The target is the DNA-directed RNA polymerase sigma-70 factor from Parapedobacter: MSSDCTITDAELVVDLCNGDSNAFSEIYRRYAESIYLLLRKKIGCREEAKDIAQEIFASLWQKRQTLPTDTCVSAYLFAAAKYRVINYMAHQKVCGTALQDLSKRLHAGVPATDHLVRERNLSEVIETAVSDLPEKMQVIFRMSRHEQLTHKEIAENLNLSETTVKKQVANALKILKPKIGLQ

The starting design is a 64-residue minibinder with three helices: SKALEESYRQMDKELRIIAKNLRKQGLSISESLRQVINIIYTVLEDVPEEVRQSMIKSTIEYLL

The two are predicted to dock like this:
Amino acid sequence: MSSDCTITDAELVVDLCNGDSNAFSEIYRRYAESIYLLLRKKIGCREEAKDIAQEIFASLWQKRQTLPTDTCVSAYLFAAAKYRVINYMAHQKVCGTALQDLSKRLHAGVPATDHLVRERNLSEVIETAVSDLPEKMQVIFRMSRHEQLTHKEIAENLNLSETTVKKQVANALKILKPKIGLQ
Amino acid sequence: SKALEESYRQMDKELRIIAKNLRKQGLSISESLRQVINIIYTVLEDVPEEVRQSMIKSTIEYLL
């Protein structure tokens, strides 16, 4: 293969797709520490970050033959790492506590931004829109979404047909979606 | 690239799982959305804004 010490990532990807383990080793050398540090910072557990980093590179090797040869391998690896952080947060055994702890770590040292202010405004828009629903529709919508009752359970509780409950929820969504910028 | 677009779709799916779990913990729709948006902007800071906005819309549609 090439003996040039300035081999580009693009050349390495072509070689990787052809099964060249030396190309894989060089990609690993270039990116493994950066991937680990991203994972370690966001996950907060050294051993889990190491395991996930190893899995990302093992997956790259396993998928080498289906990887498009024009893939930007750095973008691929960092996207894979970010996906694994989100997946880790989504699938924690003690789900709520782990998500809260990880969210606190992600917030540490991050100043307030326009997106955080926009998020708070959007939350207020949603609650205002729900509060402005016709009274009966609002009660049905909150029972469905906050108390998480089935349409049948709501119908039984309110002495309504299940068809009526379904229609009220659908109508609530028709009112809410435009107010929130959906549709 | 095609591989990157598939990664974004998988991230979007996982964000909806996070939203679902937050709702199960008793967080309101608004509280759950706030947490997901924070994750999008702190974990996915180098993802194009168009894609992040699409993820936000998908999360809202799921929560409603």

The site is largely helical. In the starting model, binder helix 1 lies along the target's surface from Y76 to L99, helix 2 reaches target H107, H115 and E119, and helix 3 meets target L122 and I180. All structures and changes in binding described here come from computation, and none has been checked by experiment.

## Trial 1: N21K and Q35E

Binder N21, in helix 1, hydrogen-bonds to the backbone of target A90 and touches C95, while binder Q35, in helix 2, hydrogen-bonds to target S103. What happens when N21K and Q35E make both positions charged?

Prediction: Computed binding stays about level, and the starting design remains the running best. K21 keeps the backbone bond and rests against target A90, whereas E35 only grazes target S103.

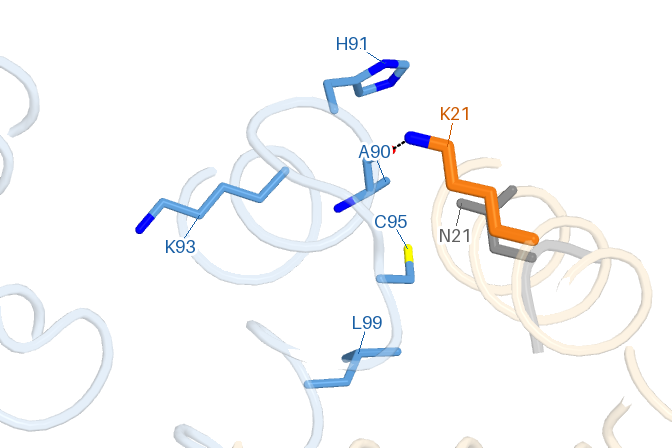
N21K is shown near target A90, H91, K93, C95 and L99, with the old side chain gray, the new one orange and target residues blue. Each close-up shows one of several predicted models, with close polar atoms joined by dashes; the text follows the consensus of the predictions, so the two can differ.

## Trial 2: A3R and Y41A

Binder A3, early in helix 1, sits against target Y76, and binder Y41, in helix 2, leans on target H115. How does the design fare with A3R and Y41A?

Prediction: Computed binding goes down, so neither is kept. R3 hydrogen-bonds to target T66 and touches P68, but A41 merely brushes target V110. Losing the aromatic contact may outweigh the new bonding, though the two effects cannot be separated.

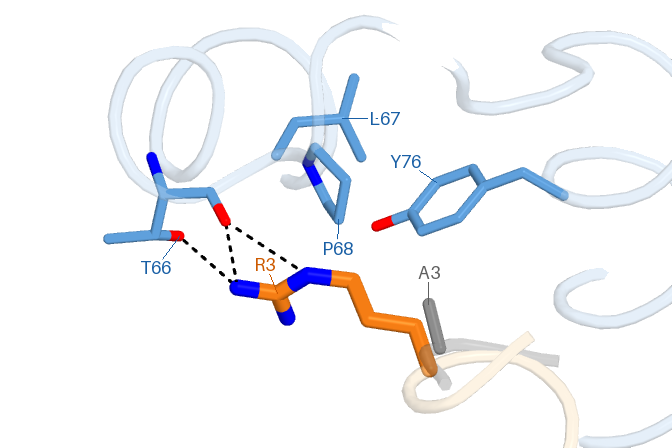
A3R is shown with target T66, L67, P68 and Y76.

## Trial 3: N21F

The amide of binder N21 bonds to the backbone of target A90, beside C95. What does an aromatic ring do here, through N21F?

Prediction: It sends computed binding down, and N21 stays. F21 lies against target C95 and L99 but cannot make the side-chain hydrogen bond. Asparagine and lysine both make it, which suggests that a donor matters more here than added nonpolar surface.

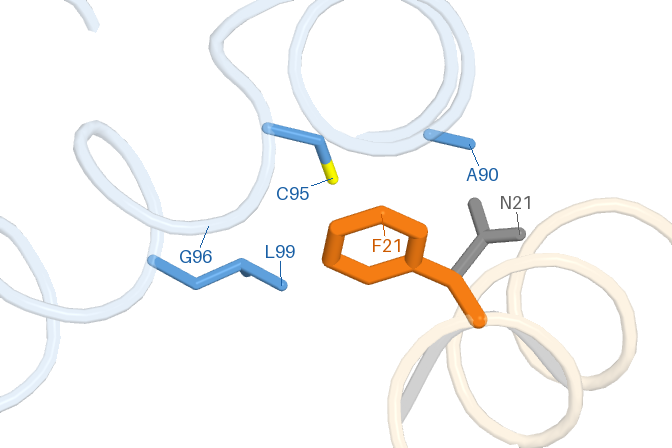
N21F is shown with target A90, C95, G96 and L99.

## Trial 4: M11A, E14N and L15P

In helix 1, binder M11 contacts target A79, Y83 and I86, binder E14 hydrogen-bonds to target N87 and H91, and binder L15 touches target I86. What follows from M11A, E14N and L15P together?

Prediction: Computed binding goes down sharply, and the set is discarded. The binder cannot be placed reliably on the target. Shorter side chains probably give up packing and polar reach, and proline may disrupt the helix, but no single substitution can be blamed.

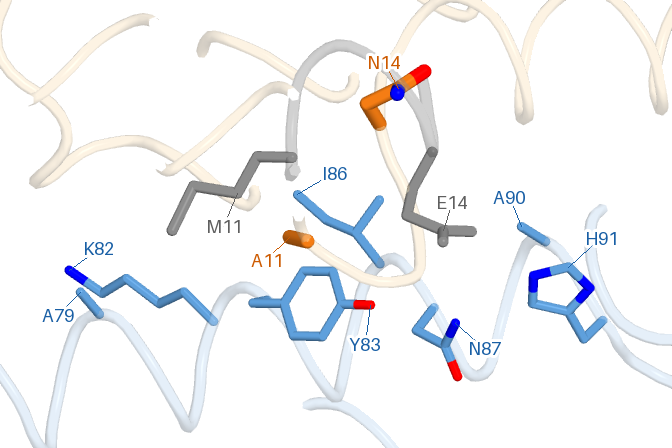
E14N and M11A are overlaid on the earlier pose, near target A79, Y83, I86, N87 and H91.

## Trial 5: Q10L and T42N

Binder Q10, in helix 1, rests on target Y83. Binder T42, in helix 2, touches target L106 and bonds through its backbone to target K42. What is the effect of Q10L with T42N?

Prediction: Computed binding goes up, and both enter the running best. L10 still meets target Y83, while N42 keeps the backbone bond but leaves target L106. Leucine may suit the tyrosine ring better than a polar amide does, although neither substitution is tested alone.

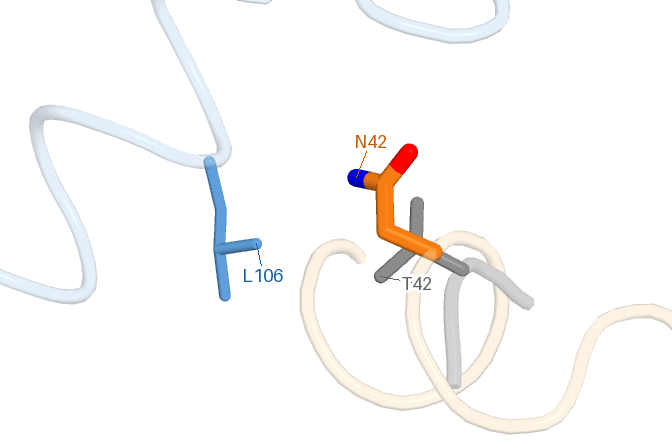
T42N is shown beside target L106.

## Trial 6: S7F

Binder S7, a small polar residue in helix 1, scarcely reaches target A79. What does S7F change?

Prediction: With phenylalanine, computed binding goes up, and F7 is carried forward. Its ring nestles among target Y76, A79, A80 and Y83. Elsewhere, binder N42 gains contact with target V110, and binder V43 with target L106. The ring likely fills a nonpolar hollow, formed by small alanines between tyrosines, that serine leaves empty.

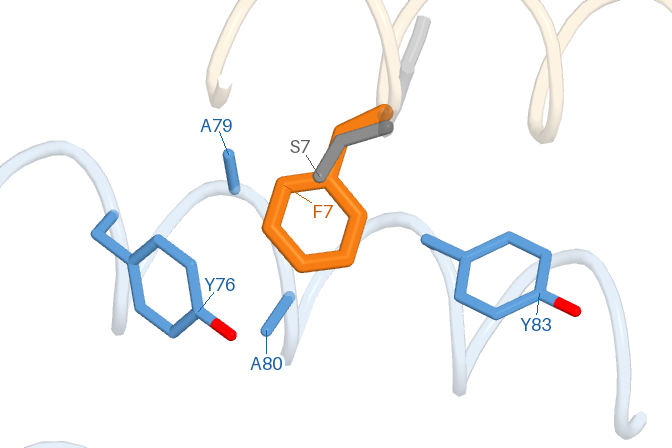
S7F is shown with target Y76, A79, A80 and Y83.

## Trial 7: A3E and I60E

Binder A3 touches target Y76, and binder I60, in helix 3, lies against target L122, I180 and L182. What if A3E and I60E put glutamate at both positions?

Prediction: Computed binding goes down, leaving the running best unchanged. The binder docks differently, with E3 just brushing target V94 and E60 lacking a stable partner. A charge beside that nonpolar patch may be costly in this sequence, but the rearrangement obscures the cause.

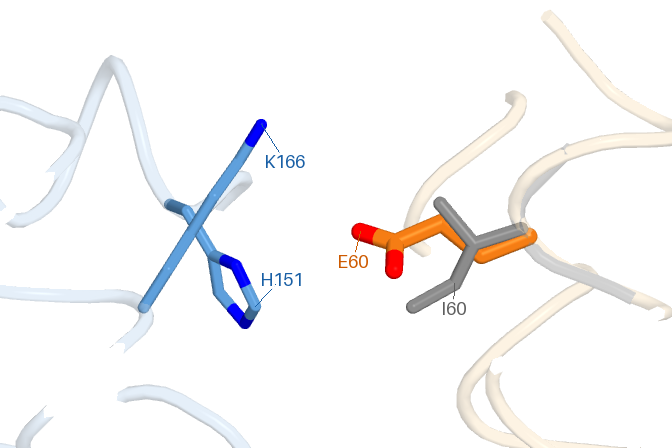
I60E is shown near target H151 and K166, with the earlier binder overlaid on the variant's pose.

## Trial 8: I37Q and I39F

In helix 2, binder I37 contacts target E119 and binder I39 contacts target M89. How do I37Q and I39F affect the design?

Prediction: Computed binding goes down steeply, and both isoleucines stay. No dependable arrangement of the complex emerges. Phenylalanine might crowd target M89, or glutamine might weaken the binder's own packing, but there are no reliable contacts to judge by.

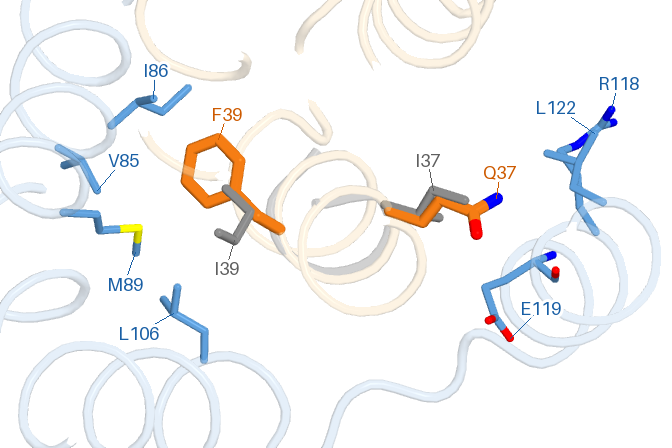
I39F and I37Q are overlaid on the earlier pose, near target V85, M89, L106, E119 and L122.

## Trial 9: A3E, E31Q and I60E

Binder E31, in helix 2, has no lasting target contact, while binder A3 meets target Y76 and binder I60 meets target L122, I180 and L182. What happens when E31Q accompanies A3E and I60E?

Prediction: This combination takes computed binding down and is set aside. The binder again sits differently: E3 skims target K93, and neither Q31 nor E60 holds a contact. Removing the charge at position 31 evidently does not offset the added glutamates.

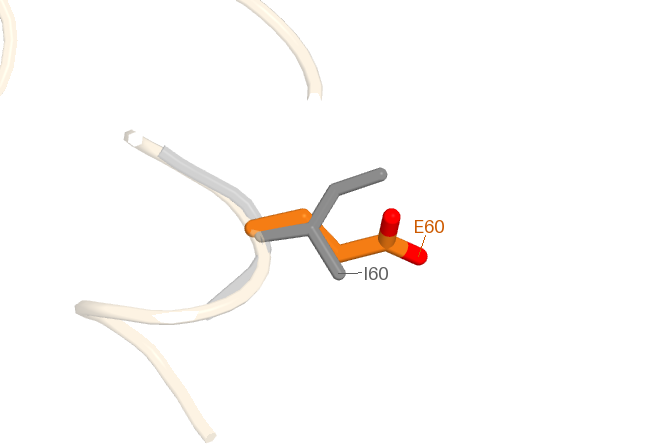
I60E is shown with the earlier binder overlaid on the variant's pose and no target residue close enough to draw.

## Trial 10: D12A

Binder D12 lies in helix 1 and makes no consistent contact with the target. What does D12A do?

Prediction: Computed binding is essentially unchanged, so the running best keeps D12. Alanine makes no stable contact either, which probably explains the indifference. Binder V43 loses its contact with target L106.

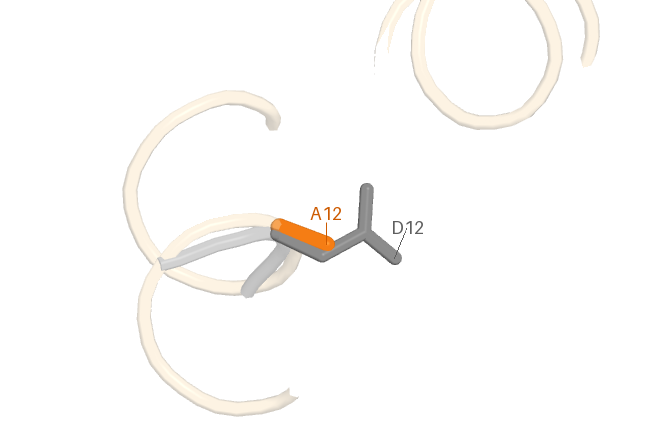
D12A is shown with no target residue close enough to draw.

## Trial 11: A3E, D12A and I60E

Binder A3 rests on target Y76, binder D12 has no regular partner, and binder I60 touches target L122, I180 and L182. What comes of combining A3E, D12A and I60E?

Prediction: Computed binding goes up, and all three join the running best. E3 lies against target L67, P68 and Y76, and E60 against target L122. Binder N42 gains a hydrogen bond to target K42, and binder L64 reaches target I126, while binder L22 and R23 let go of target L99 and Q148, respectively.

D12A is neutral alone, yet it is all that separates this variant from trial 7, so the substitutions appear to depend on one another. Alanine may steady helix 1 or ease charge repulsion within the binder, but the contacts do not explain the dependence.

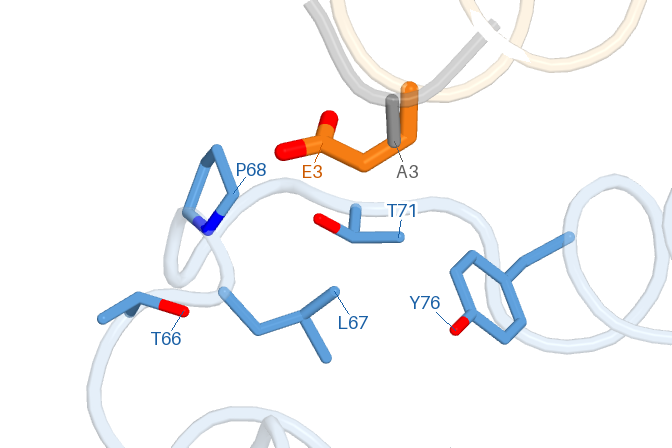
A3E is shown with target T66, L67, P68, T71 and Y76.

## Trial 12: M11F

Binder M11, in the middle of helix 1, now sits among target A79, K82, Y83 and I86. How does the site respond to M11F?

Prediction: Computed binding goes down by a large margin, and M11 is retained. The binder adopts another pose, in which F11 touches only target Y83 and I86. Flexible methionine probably fits a space that a broad, rigid ring cannot, even though both are nonpolar.

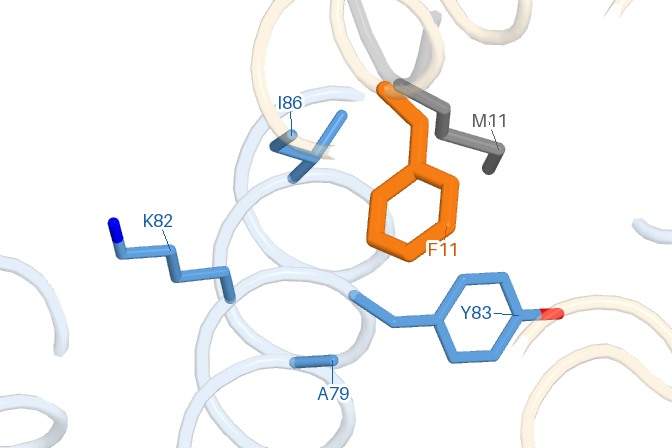
M11F is shown near target A79, K82, Y83 and I86, with the earlier binder overlaid on the variant's pose.

## Trial 13: Q25L and D46Y

Binder Q25, in helix 1, grazes target G96, and binder D46, in the loop after helix 2, forms a salt bridge with target K82. What results from Q25L and D46Y?

Prediction: The pair drives computed binding far down and is dropped. The binder docks differently, and neither new side chain keeps a target contact. Losing the salt bridge is a plausible cause, since tyrosine lacks the negative charge, but Q25L may contribute.

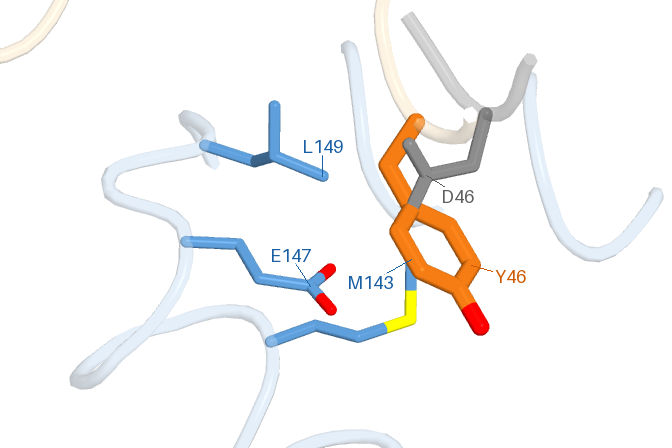
D46Y is shown near target M143, E147 and L149, with the earlier binder overlaid on the variant's pose.

## Trial 14: L64R

Binder L64, at the end of the chain, touches target I126 and I180. What happens when L64R puts a positive charge there?

Prediction: Computed binding holds about steady, and L64 stays. The pose shifts and R64 finds no stable partner. Binder R34 loses its salt bridge to target E119, and binder N42 its contact with target L106. The contacts leave unexplained why these losses cost so little.

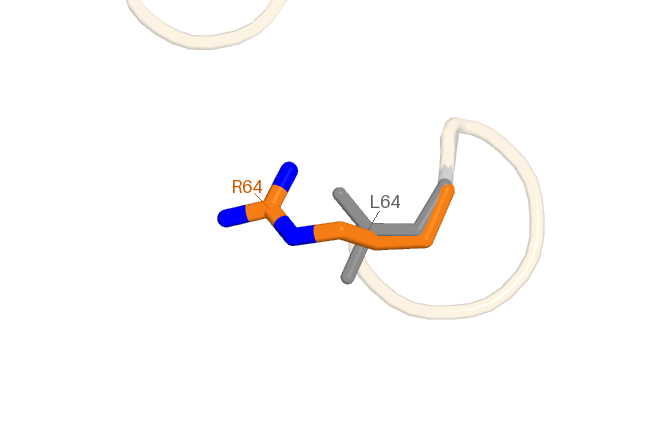
L64R is shown with the earlier binder overlaid on the variant's pose and no target residue close enough to draw.

## Trial 15: F7A

The ring of binder F7 lies among target Y76, A79, A80 and Y83. What is the effect of a methyl group in its place, through F7A?

Prediction: Computed binding goes down sharply, so F7 remains. A7 hardly reaches target A79, and binder E3 loses target L67, although binder E14 gains a hydrogen bond to target Y83. With both serine and alanine trailing phenylalanine, filling this hollow appears important.

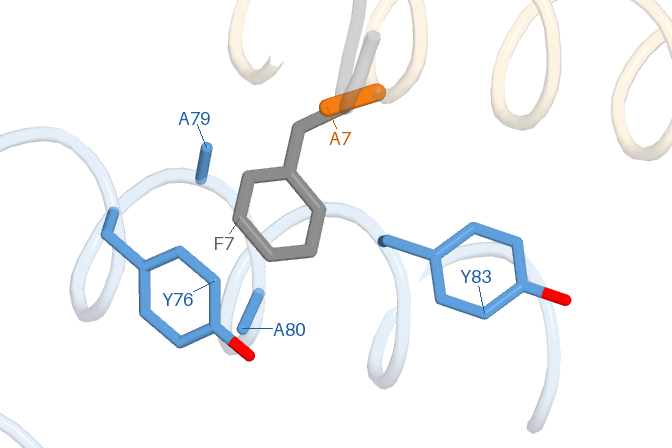
F7A is shown with target Y76, A79, A80 and Y83.

## Trial 16: I18H and I37A

Binder I18, in helix 1, contacts target M89 and A90, while binder I37, in helix 2, now has no persistent target contact. How does the design fare with I18H and I37A?

Prediction: Computed binding goes down a long way, and neither is adopted. In a shifted pose, H18 touches only target A90, and A37 has no partner. Binder E14 loses target I86 and H91, binder I17 loses target A90, and binder V43 gains target M89. Polar histidine may suit this nonpolar patch poorly, or alanine may loosen the binder's fold.

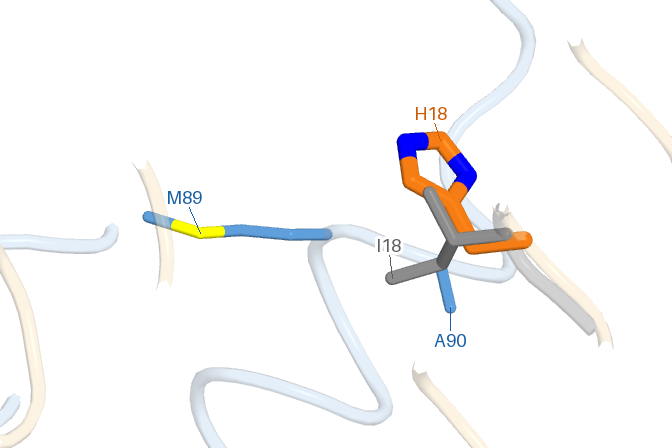
I18H is shown near target M89 and A90, with the earlier binder overlaid on the variant's pose.

## Trial 17: E3M

Binder E3 lies against target Y76 and the target's loop residues L67 and P68. What does E3M bring?

Prediction: Computed binding barely moves, and E3 is kept. M3 contacts target A75 and Y76. Binder R23 regains its backbone bond to target Q148, while binder L64 loses target I126. One set of contacts at the edge of the site seems to replace another of similar value.

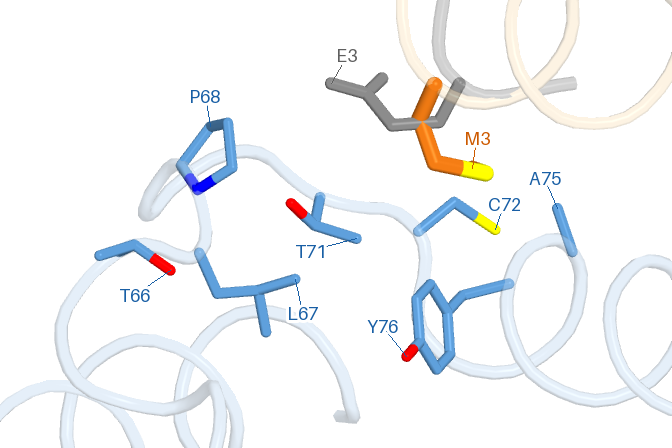
E3M is shown with target L67, P68, A75 and Y76 and their neighbors.

## What does this target want from a binder?

The overall best design comes from trial 11 and carries A3E, S7F, Q10L, D12A, T42N and I60E. Its computed binding is far above that of the start, and its interface is modelled with confidence.

Its sequence is: SKELEEFYRLMAKELRIIAKNLRKQGLSISESLRQVINIIYNVLEDVPEEVRQSMIKSTEEYLL

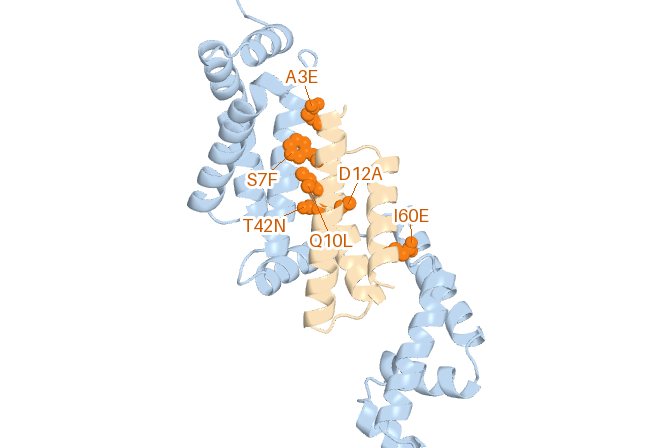
The whole final complex is shown with the target pale blue, the binder pale orange and side chains that differ from the start as orange spheres.

The predictions favor a closely fitted, mostly nonpolar face on binder helix 1, laid along the target from Y76 to A90. Single substitutions give the clearest evidence: position 7 favors a large ring such as phenylalanine, position 11 flexible methionine over phenylalanine, and position 21 apparently a hydrogen-bond donor for the backbone of target A90.

Grouped substitutions give less certain support for keeping binder L10 against target Y83, aliphatic side chains at binder positions 15, 18 and 39 around target I86 and M89, and binder N42 bonded to target K42. The same holds for binder E14, which bonds to target N87 and H91, binder Y41 against target H115, and the salt bridge from binder D46 to target K82.

Binder positions 3 and 64 allow some variety, but the glutamate pair at 3 and 60 is favored only alongside D12A among the combinations tried. The predictions argue against shrinking position 7 or placing phenylalanine at 11 or 21. More tentatively, they argue against proline within helix 1, a polar residue at 18, extra bulk at 39 and removing the negative charge at 46.